A lone arginine on a loop stands out among the mostly uncharged residues of this site, which lies on the small subunit of a bacterial assimilatory nitrite reductase [NAD(P)H]. The binder is a helical miniprotein of 66 residues.

Target sequence: MAEWKSICELDEIPRMGSRVVRSTSGNIAIFRTSGGEVFALRDQCPHKGGPLSQGLVHGNQVTCPLHGWKLRLDTGEAVAPDEGCTRRYPVRIDSGTVFLQL

Starting binder sequence: MNRLFGMFKKILKFFRDYGMSEDDAKEQFRVLKENYPDYEDVLEKFREEVKDDEAGKKLLEIFENQ

Predicted structure:
């Protein structure tokens, strides 16, 4: 069963940036938007596996550093005309602490 | 390394590599200005860093045209 795990403090994730979490199934990128919302995606672009955590966050999207694919942070889906998706992980924030459901 | 300086360099990299709308560029700078107390000091260092970089100069011009 998937469990909620305490990951870090919200303030450790820079706005318009991310923090990497290692898991047994690969790296997870936790992004924080300009508005302060937090999203978690598999740290692997669906195109050629680029590290999304090193991408540029803008609006509710992240641009992969390898070939400039844009993915939606809220769904993990590539923005048209590109196709594909990466896994999205549920996120919960409780008293300033960020939790992931792995 | 200074986190803010690194973020300026990342913005420049993406601007150079993939382009960036004026609105997206302004949002990036606005968010940094609002969240980093040393914004102006680091921006001056960044401006000097890119003084001979045409993409960097264009990016800064977008910010300054607010």
């Amino acid at each position: 069963m998937a469990e909620w795990k305490s990951i870090c403090e919200l303030d450790e994730i820079p706005r318009m940036g991310s923090r990497v979490v290692r898991s047994t199934s690969g790296n997870i990128a936790i992004f924080r938007t300009s508005g302060g919302e937090v999203f978690a995606l598999r740290d692997q672009c669906p195109h050629k596996g680029g590290p999304l955590s090193q991408g540029l966050v803008h609006g509710n999207q992240v641009t992969c550093p390898l070939h400039g694919w844009k993915l939606r942070l809220d769904t993990g889906e590539a923005v048209a005309p590109d196709e594909g998706c990466t896994r999205r992980y549920p996120v919960r924030i409780d008293s300033g602490t960020v939790f992931l459901q792995l | 390394m200074n986190r803010l300086f690194g973020m300026f360099k990342k913005i420049l990299k993406f601007f150079r590599d993939y382009g960036m709308s004026e609105d997206d560029a302004k949002e990036q700078f606005r968010v940094l200005k609002e969240n980093y107390p040393d914004y102006e000091d680091v921006l001056e260092k960044f401006r000097e860093e890119v003084k001979d970089d045409e993409a960097g100069k264009k990016l800064l011009e977008i910010f300054e045209n607010q």

All structures and binding outcomes here are computed predictions, and none has been checked by experiment. Each mutant is made from the current lead, the best design so far, and compared with it.

Phe14 to Thr in the binder is predicted to weaken binding severely. In the starting design, this ring on the first helix rests against the target's Gly55, Leu56, Thr63, Cys64 and Pro65. With threonine, the binder has no reliable placement on the target. A small, partly polar side chain probably covers too little of this patch.

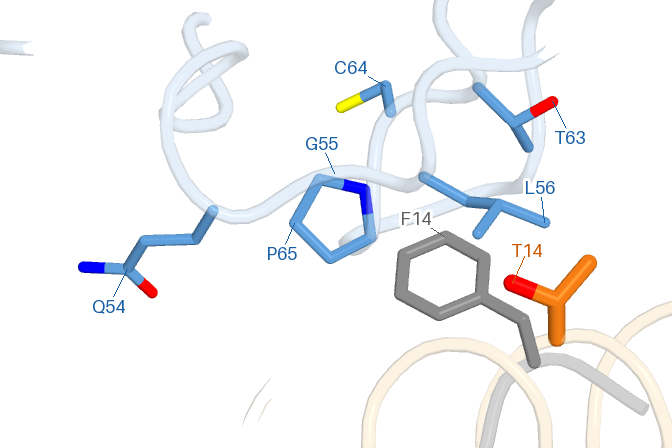
Phe14 to Thr, with the old side chain in gray, the new one in orange, and target residues including Leu56, Thr63 and Pro65 in blue. Throughout, dashed lines are the polar contacts of just the one model drawn; the text follows the consensus of the predictions, so the two can differ.

The takeaway for binder Phe14 to Val is that predicted binding deteriorates sharply. Valine is about the size of threonine but wholly nonpolar, and it too leaves the binding mode uncertain. That points to lost bulk over target Leu56 and Pro65, more than added polarity, as the likely problem.

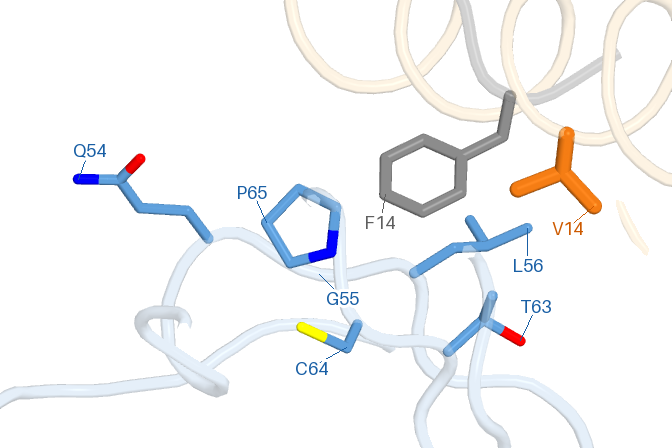
Phe14 to Val beside target Gly55, Leu56, Thr63 and Pro65.

The verdict on binder Gln28 to Asn is greatly reduced binding in the prediction. The glutamine, on the second helix, lies against target Leu56 and hydrogen-bonds to the backbone of target Val57. Asparagine offers the same amide on a shorter arm. Reach may matter in this background, but there is no dependable model of the complex to confirm it.

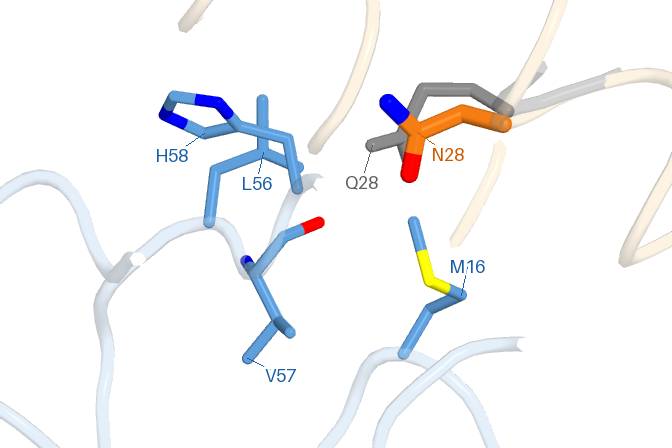
Gln28 to Asn, laid onto the earlier design's pose, with target Met16, Leu56, Val57 and His58.

Once Asp24 to Val and Arg30 to His are made in the binder, binding is expected to fall far below that of the current lead. Both original residues sit on the second helix and only graze the target, at its His58 and Ser34 respectively. The mutant cannot be docked convincingly, and such light contacts do not explain so large a loss.

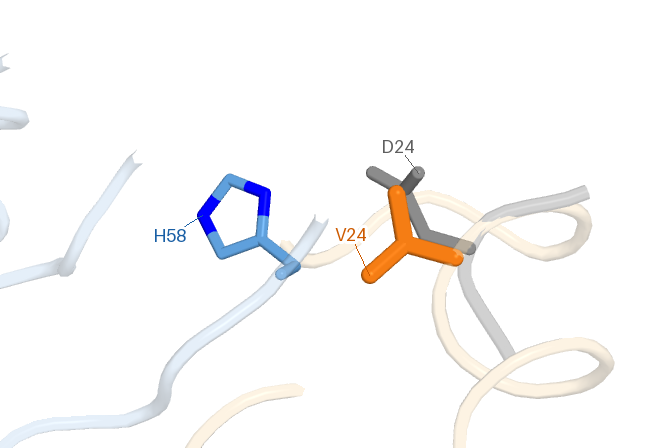
Asp24 to Val, laid onto the earlier design's pose, with target His58.

The binder with Met7 to Arg, Phe14 to Val and Gln28 to Asn is a much weaker predicted hit than the current lead. Its original Met7, on the first helix, brushes target Arg15 and Met16. The other two mutations have each unsettled the complex alone, and the placement is again unreliable, so the arginine's own effect cannot be read.

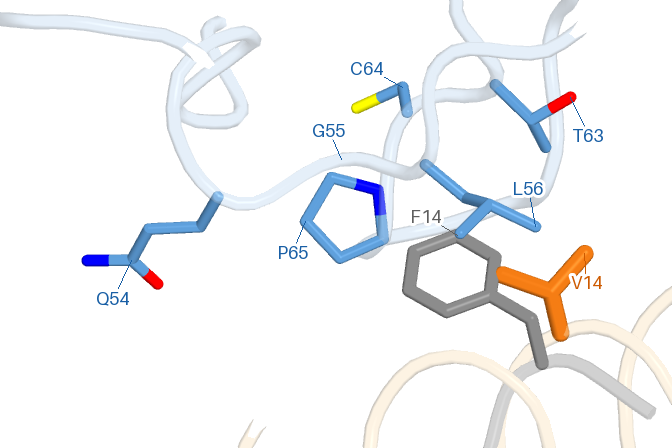
Phe14 to Val in the triple mutant, near target Leu56, Thr63 and Pro65.

The binder bearing Met7 to Arg, Met20 to Leu and Gln28 to Asn is predicted to engage the target more tightly than the current lead does. Arg7 hydrogen-bonds to the backbone of target Arg15 and Met16. In the loop between the first two helices, Leu20 settles against target Leu56 and His58, where methionine only skimmed Leu56. Asn28 keeps the glutamine's contacts, so the shorter amide can reach in this setting.

Elsewhere, binder Lys10 gains a hydrogen bond to the backbone of target Gln54, binder Asp24 gains one to target His58, and binder Tyr18 now touches target Thr63. Since Asn28 alone is harmful, the benefit probably comes from Arg7, Leu20 or both. All three mutations carry forward.

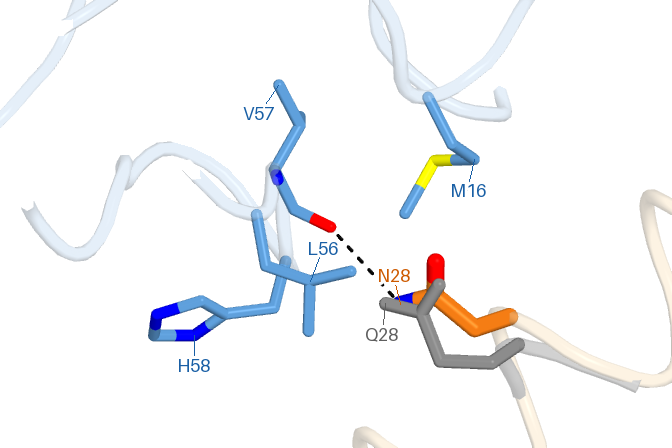
Gln28 to Asn with target Met16, Leu56, Val57 and His58.

Asn35 to Asp in the binder strengthens predicted binding. The asparagine, on the second helix, has no lasting contact with the target, whereas aspartate forms a salt bridge with target Arg15. Neighbouring binder Glu34 now pairs with that arginine too. The mutation adds negative charge with little change of shape, so charge complementarity is the likely reason. This mutant becomes the current lead.

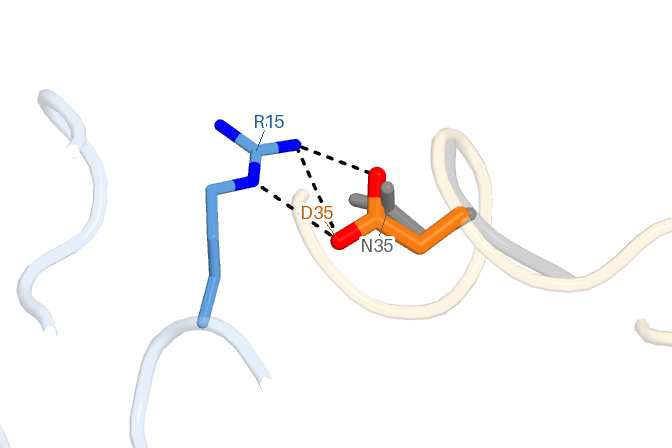
Asn35 to Asp with target Arg15.

For binder Tyr18 to Arg, Arg30 to Glu and Asp35 to Ala, the takeaway is a steep deterioration in computed binding. The tyrosine, on the first helix, lies across target Thr63, Pro65, His67 and Gly68 and hydrogen-bonds to the backbone of Pro65 and Leu66. Arginine retains only the bond to Pro65. Ala35 gives up the salt bridge to target Arg15, Glu30 finds no steady partner, and binder Phe14 slips off target Cys64. The lost ring and lost salt bridge are both plausible causes.

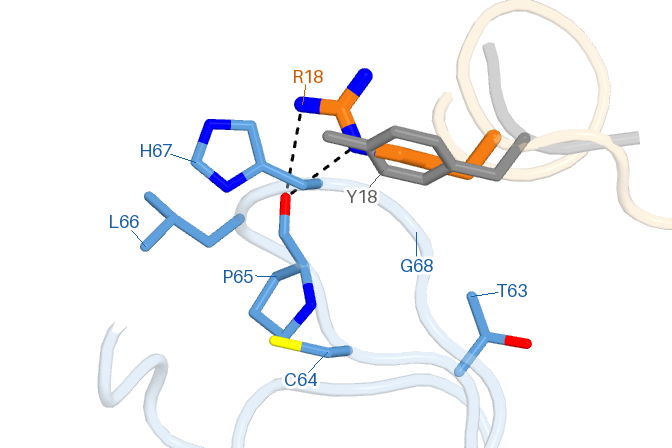
Tyr18 to Arg beside the target stretch from Thr63 to Gly68.

On binder Arg7 to Pro, the verdict is much reduced predicted binding. The hydrogen bond to the backbone of target Arg15 disappears, and proline makes no lasting contact in its place. Proline also lacks the backbone NH that a helix uses, so it may distort the helix that presents binder Lys10, Phe14 and Tyr18.

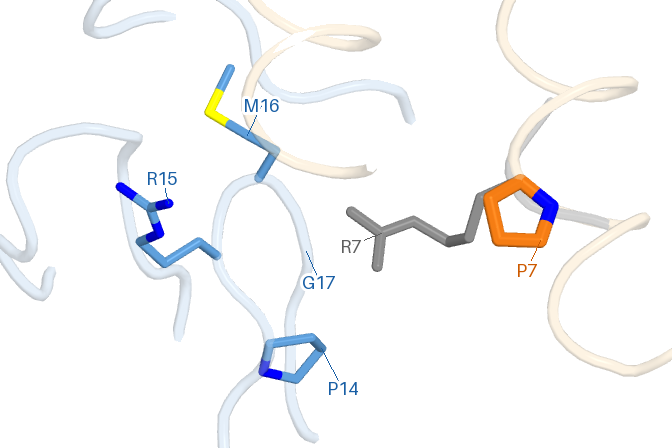
Arg7 to Pro with target Pro14, Arg15, Met16 and Gly17.

Once binder Phe14 is changed to Ile, binding is expected to stay about level with the current lead. Isoleucine still meets target Leu56, Thr63 and Pro65, though not Gly55 or Cys64. Binder Lys10 loses its hydrogen bonds to the target backbone at Gln54 and Gly55, and binder Tyr18 leaves target Thr63. A large aliphatic side chain can apparently stand in for the ring, although this background differs from the one in which threonine and valine were tried. The lead keeps Phe14.

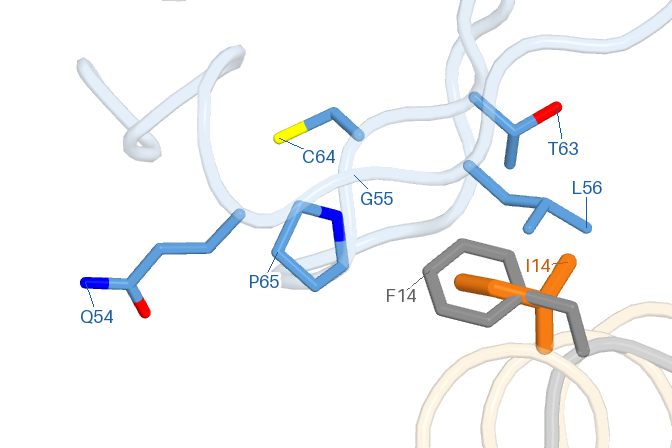
Phe14 to Ile near target Gly55, Leu56, Thr63 and Pro65.

The binder with Leu20 to Val and Glu27 to Asn is modelled as a weaker hit than the current lead. Val20 holds on to target Leu56 but no longer reaches His58. Glu27, on the second helix, rests against target Met16 and Ser34 and hydrogen-bonds to Ser34 and the backbone of Gly59, and asparagine keeps none of this. Both side chains are shorter, so lost reach at either position could be responsible.

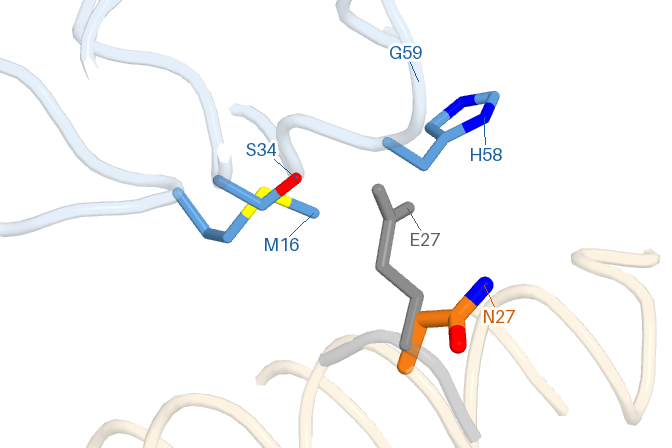
Glu27 to Asn with target Met16, Ser34, His58 and Gly59.

Bearing Phe14 to Val and Tyr18 to Ile, the binder is predicted to engage the target less tightly than the current lead does. Val14 touches only target Leu56. Ile18 still covers target Pro65, His67 and Gly68 but has no hydroxyl to offer the backbone. Binder Lys10 trades its hydrogen bonds for simple contact with target Gln54, and binder Leu20 loses target His58. The thin coverage at position 14 fits the earlier valine result, though Ile18 may contribute.

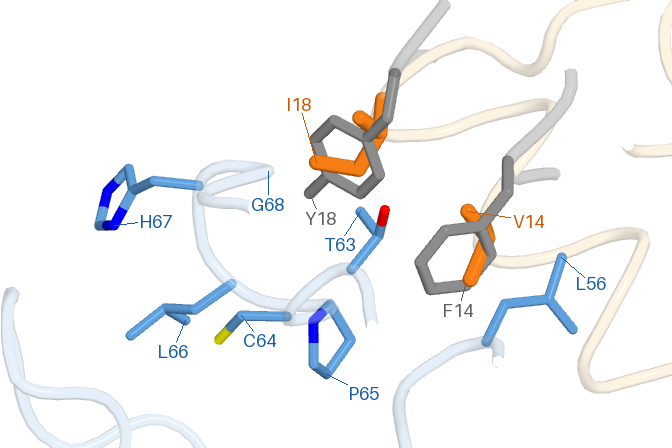
Tyr18 to Ile and Phe14 to Val with target Leu56, Pro65, His67 and Gly68.

Arg7 to Glu and Val31 to Asn in the binder together weaken predicted binding. Glu7 loses the hydrogen bond to the backbone of target Arg15, as might be expected when a donor gives way to a carboxylate. Val31, on the second helix, nestles against target Arg15, Met16 and Ser34. Asparagine there keeps Met16 and hydrogen-bonds to Arg15 but leaves Ser34, while binder Asn28 loses touch with target Met16. The new polar contacts apparently do not repay the combined losses.

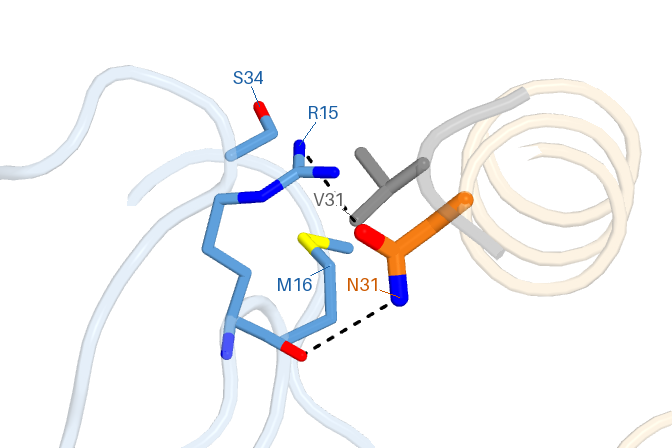
Val31 to Asn with target Arg15, Met16 and Ser34.

The takeaway for binder Phe14 to Tyr with Tyr18 to Gln is that modelled binding deteriorates. Tyr14 stays on target Gly55, Leu56 and Thr63 and adds a hydrogen bond to the Thr63 backbone, but loses Cys64 and Pro65. Gln18 makes only glancing contact around target Pro65, His67 and Gly68. Neither residue now sits firmly on the proline, which may explain the decline.

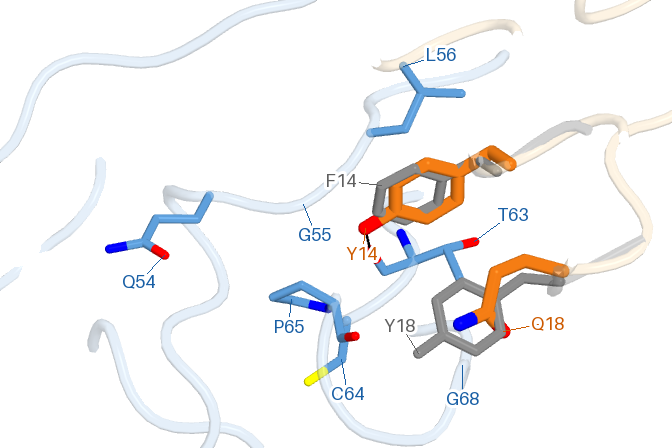
Phe14 to Tyr and Tyr18 to Gln with target Leu56, Thr63, Pro65 and Gly68.

The verdict on binder Asn65 to Lys is essentially unchanged predicted binding. This position is on the fourth helix, and neither side chain makes steady contact with the target, so the added charge probably has little to act on. The mutation is not kept.

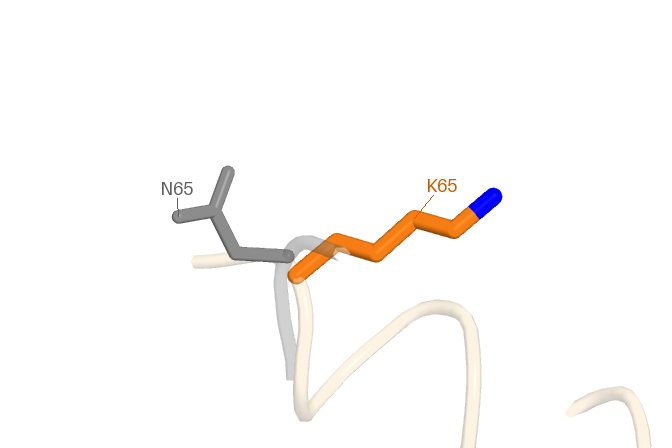
Asn65 to Lys, with no target residue close enough to be drawn.

With Leu20 to His and Asn28 to Ser in the binder, binding is expected to decrease relative to the current lead. His20 preserves the contacts with target Leu56 and His58 and adds a hydrogen bond to Thr63. Ser28 keeps target Met16 but loses both Leu56 and the bond to the Val57 backbone, probably because it is too short. Binder Glu27 also loses its bond to target Gly59, and binder Arg30 comes close to the like charge of target Arg15. The effects of the two mutations cannot be separated.

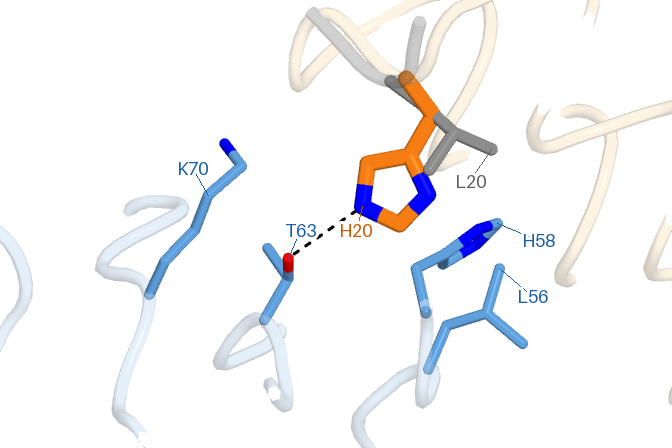
Leu20 to His with target Leu56, His58, Thr63 and Lys70.

The binder with Tyr18 to Phe and Asn28 to Gln is a stronger predicted hit than the current lead. Phe18 keeps a ring on target Pro65, His67 and Gly68, giving up Thr63 and the tyrosine's backbone hydrogen bonds. Gln28, the starting residue restored, holds target Leu56 and the Val57 backbone but leaves Met16. Binder Phe14 loses target Cys64, and binder Leu20 loses target His58.

These contacts do not explain the gain. Phenylalanine may avoid the cost of stripping water from a hydroxyl, or glutamine may reach the strand with less strain. Both mutations carry forward.

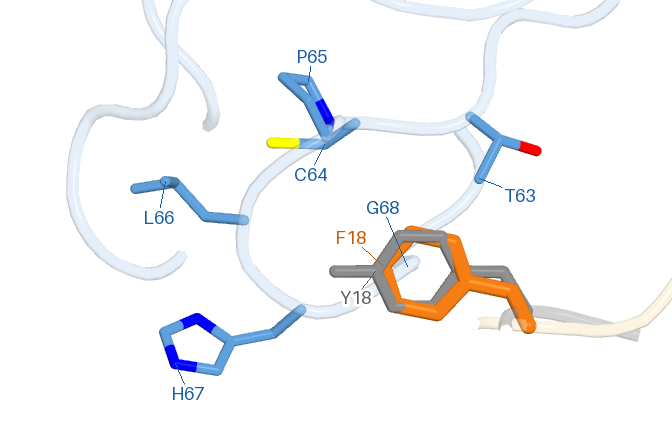
Tyr18 to Phe beside the target stretch from Thr63 to Gly68.

The binder bearing Gln28 to Met and Val31 to Ile is computed to engage the target less tightly than the current lead does. Met28 lies against target Met16, Leu56 and His58 but loses the hydrogen bond to the Val57 backbone. Ile31 touches the same residues as valine. Binder Arg7 regains a bond to the backbone of target Met16, yet binder Leu20 leaves target Leu56, and binder Glu27 no longer presses against target Met16 and Ser34. The missing amide or crowding by the new side chains may be the cause.

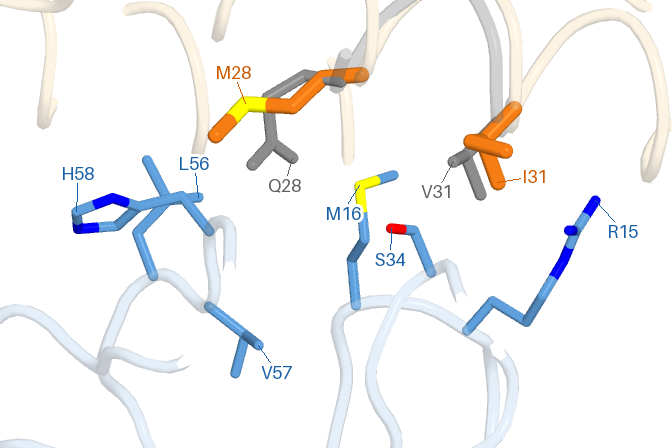
Gln28 to Met and Val31 to Ile with target Arg15, Met16, Ser34, Leu56, Val57 and His58.

The best design overall is the lead that acquired Phe18 and regained Gln28. It differs from the start by Met7 to Arg, Tyr18 to Phe, Met20 to Leu and Asn35 to Asp, and it is predicted to bind far better, with a confidently modelled interface.

Final binder sequence: MNRLFGRFKKILKFFRDFGLSEDDAKEQFRVLKEDYPDYEDVLEKFREEVKDDEAGKKLLEIFENQ

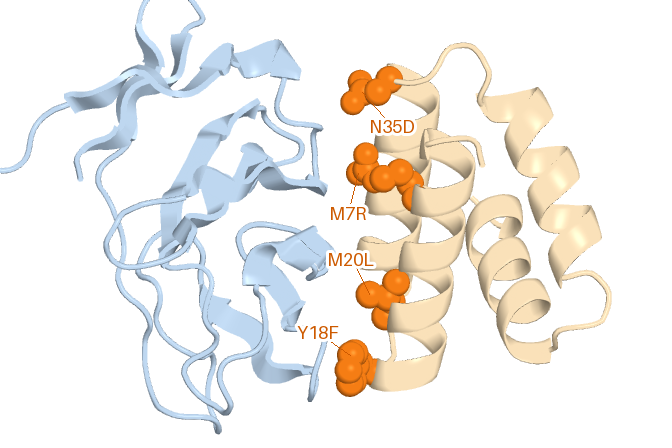
The whole final complex, with the target in pale blue, the binder in pale orange, and side chains that differ from the start as orange spheres.

The predictions favor a binder that covers the target's Leu56 and its Pro65 to Gly68 stretch with large nonpolar side chains. Binder position 14 suits phenylalanine, with isoleucine comparable in an improved background. Position 18 does best in designs with an aromatic ring, which need not carry a hydroxyl, and leucine at position 20 adds cover on target Leu56.

Around this core, the favored designs hydrogen-bond to the target backbone: binder Arg7 to Arg15, Lys10 to Gly55, Glu27 to Gly59, and an amide at position 28 to Val57, with glutamine the safer choice. They also pair binder Asp24 with target His58, seat binder Val31 against target Met16, and meet target Arg15 with acidic residues at binder positions 34 and 35.

The predictions argue against small side chains at binder position 14 and proline at position 7. Less certainly, because these mutations come only in combination, they also disfavor removing the ring at 18, shortening Glu27, giving up the amide at 28 or placing an acid at 7. Across these mutants, an extra hydrogen bond does not by itself make up for lost nonpolar cover or a lost bond to the target backbone.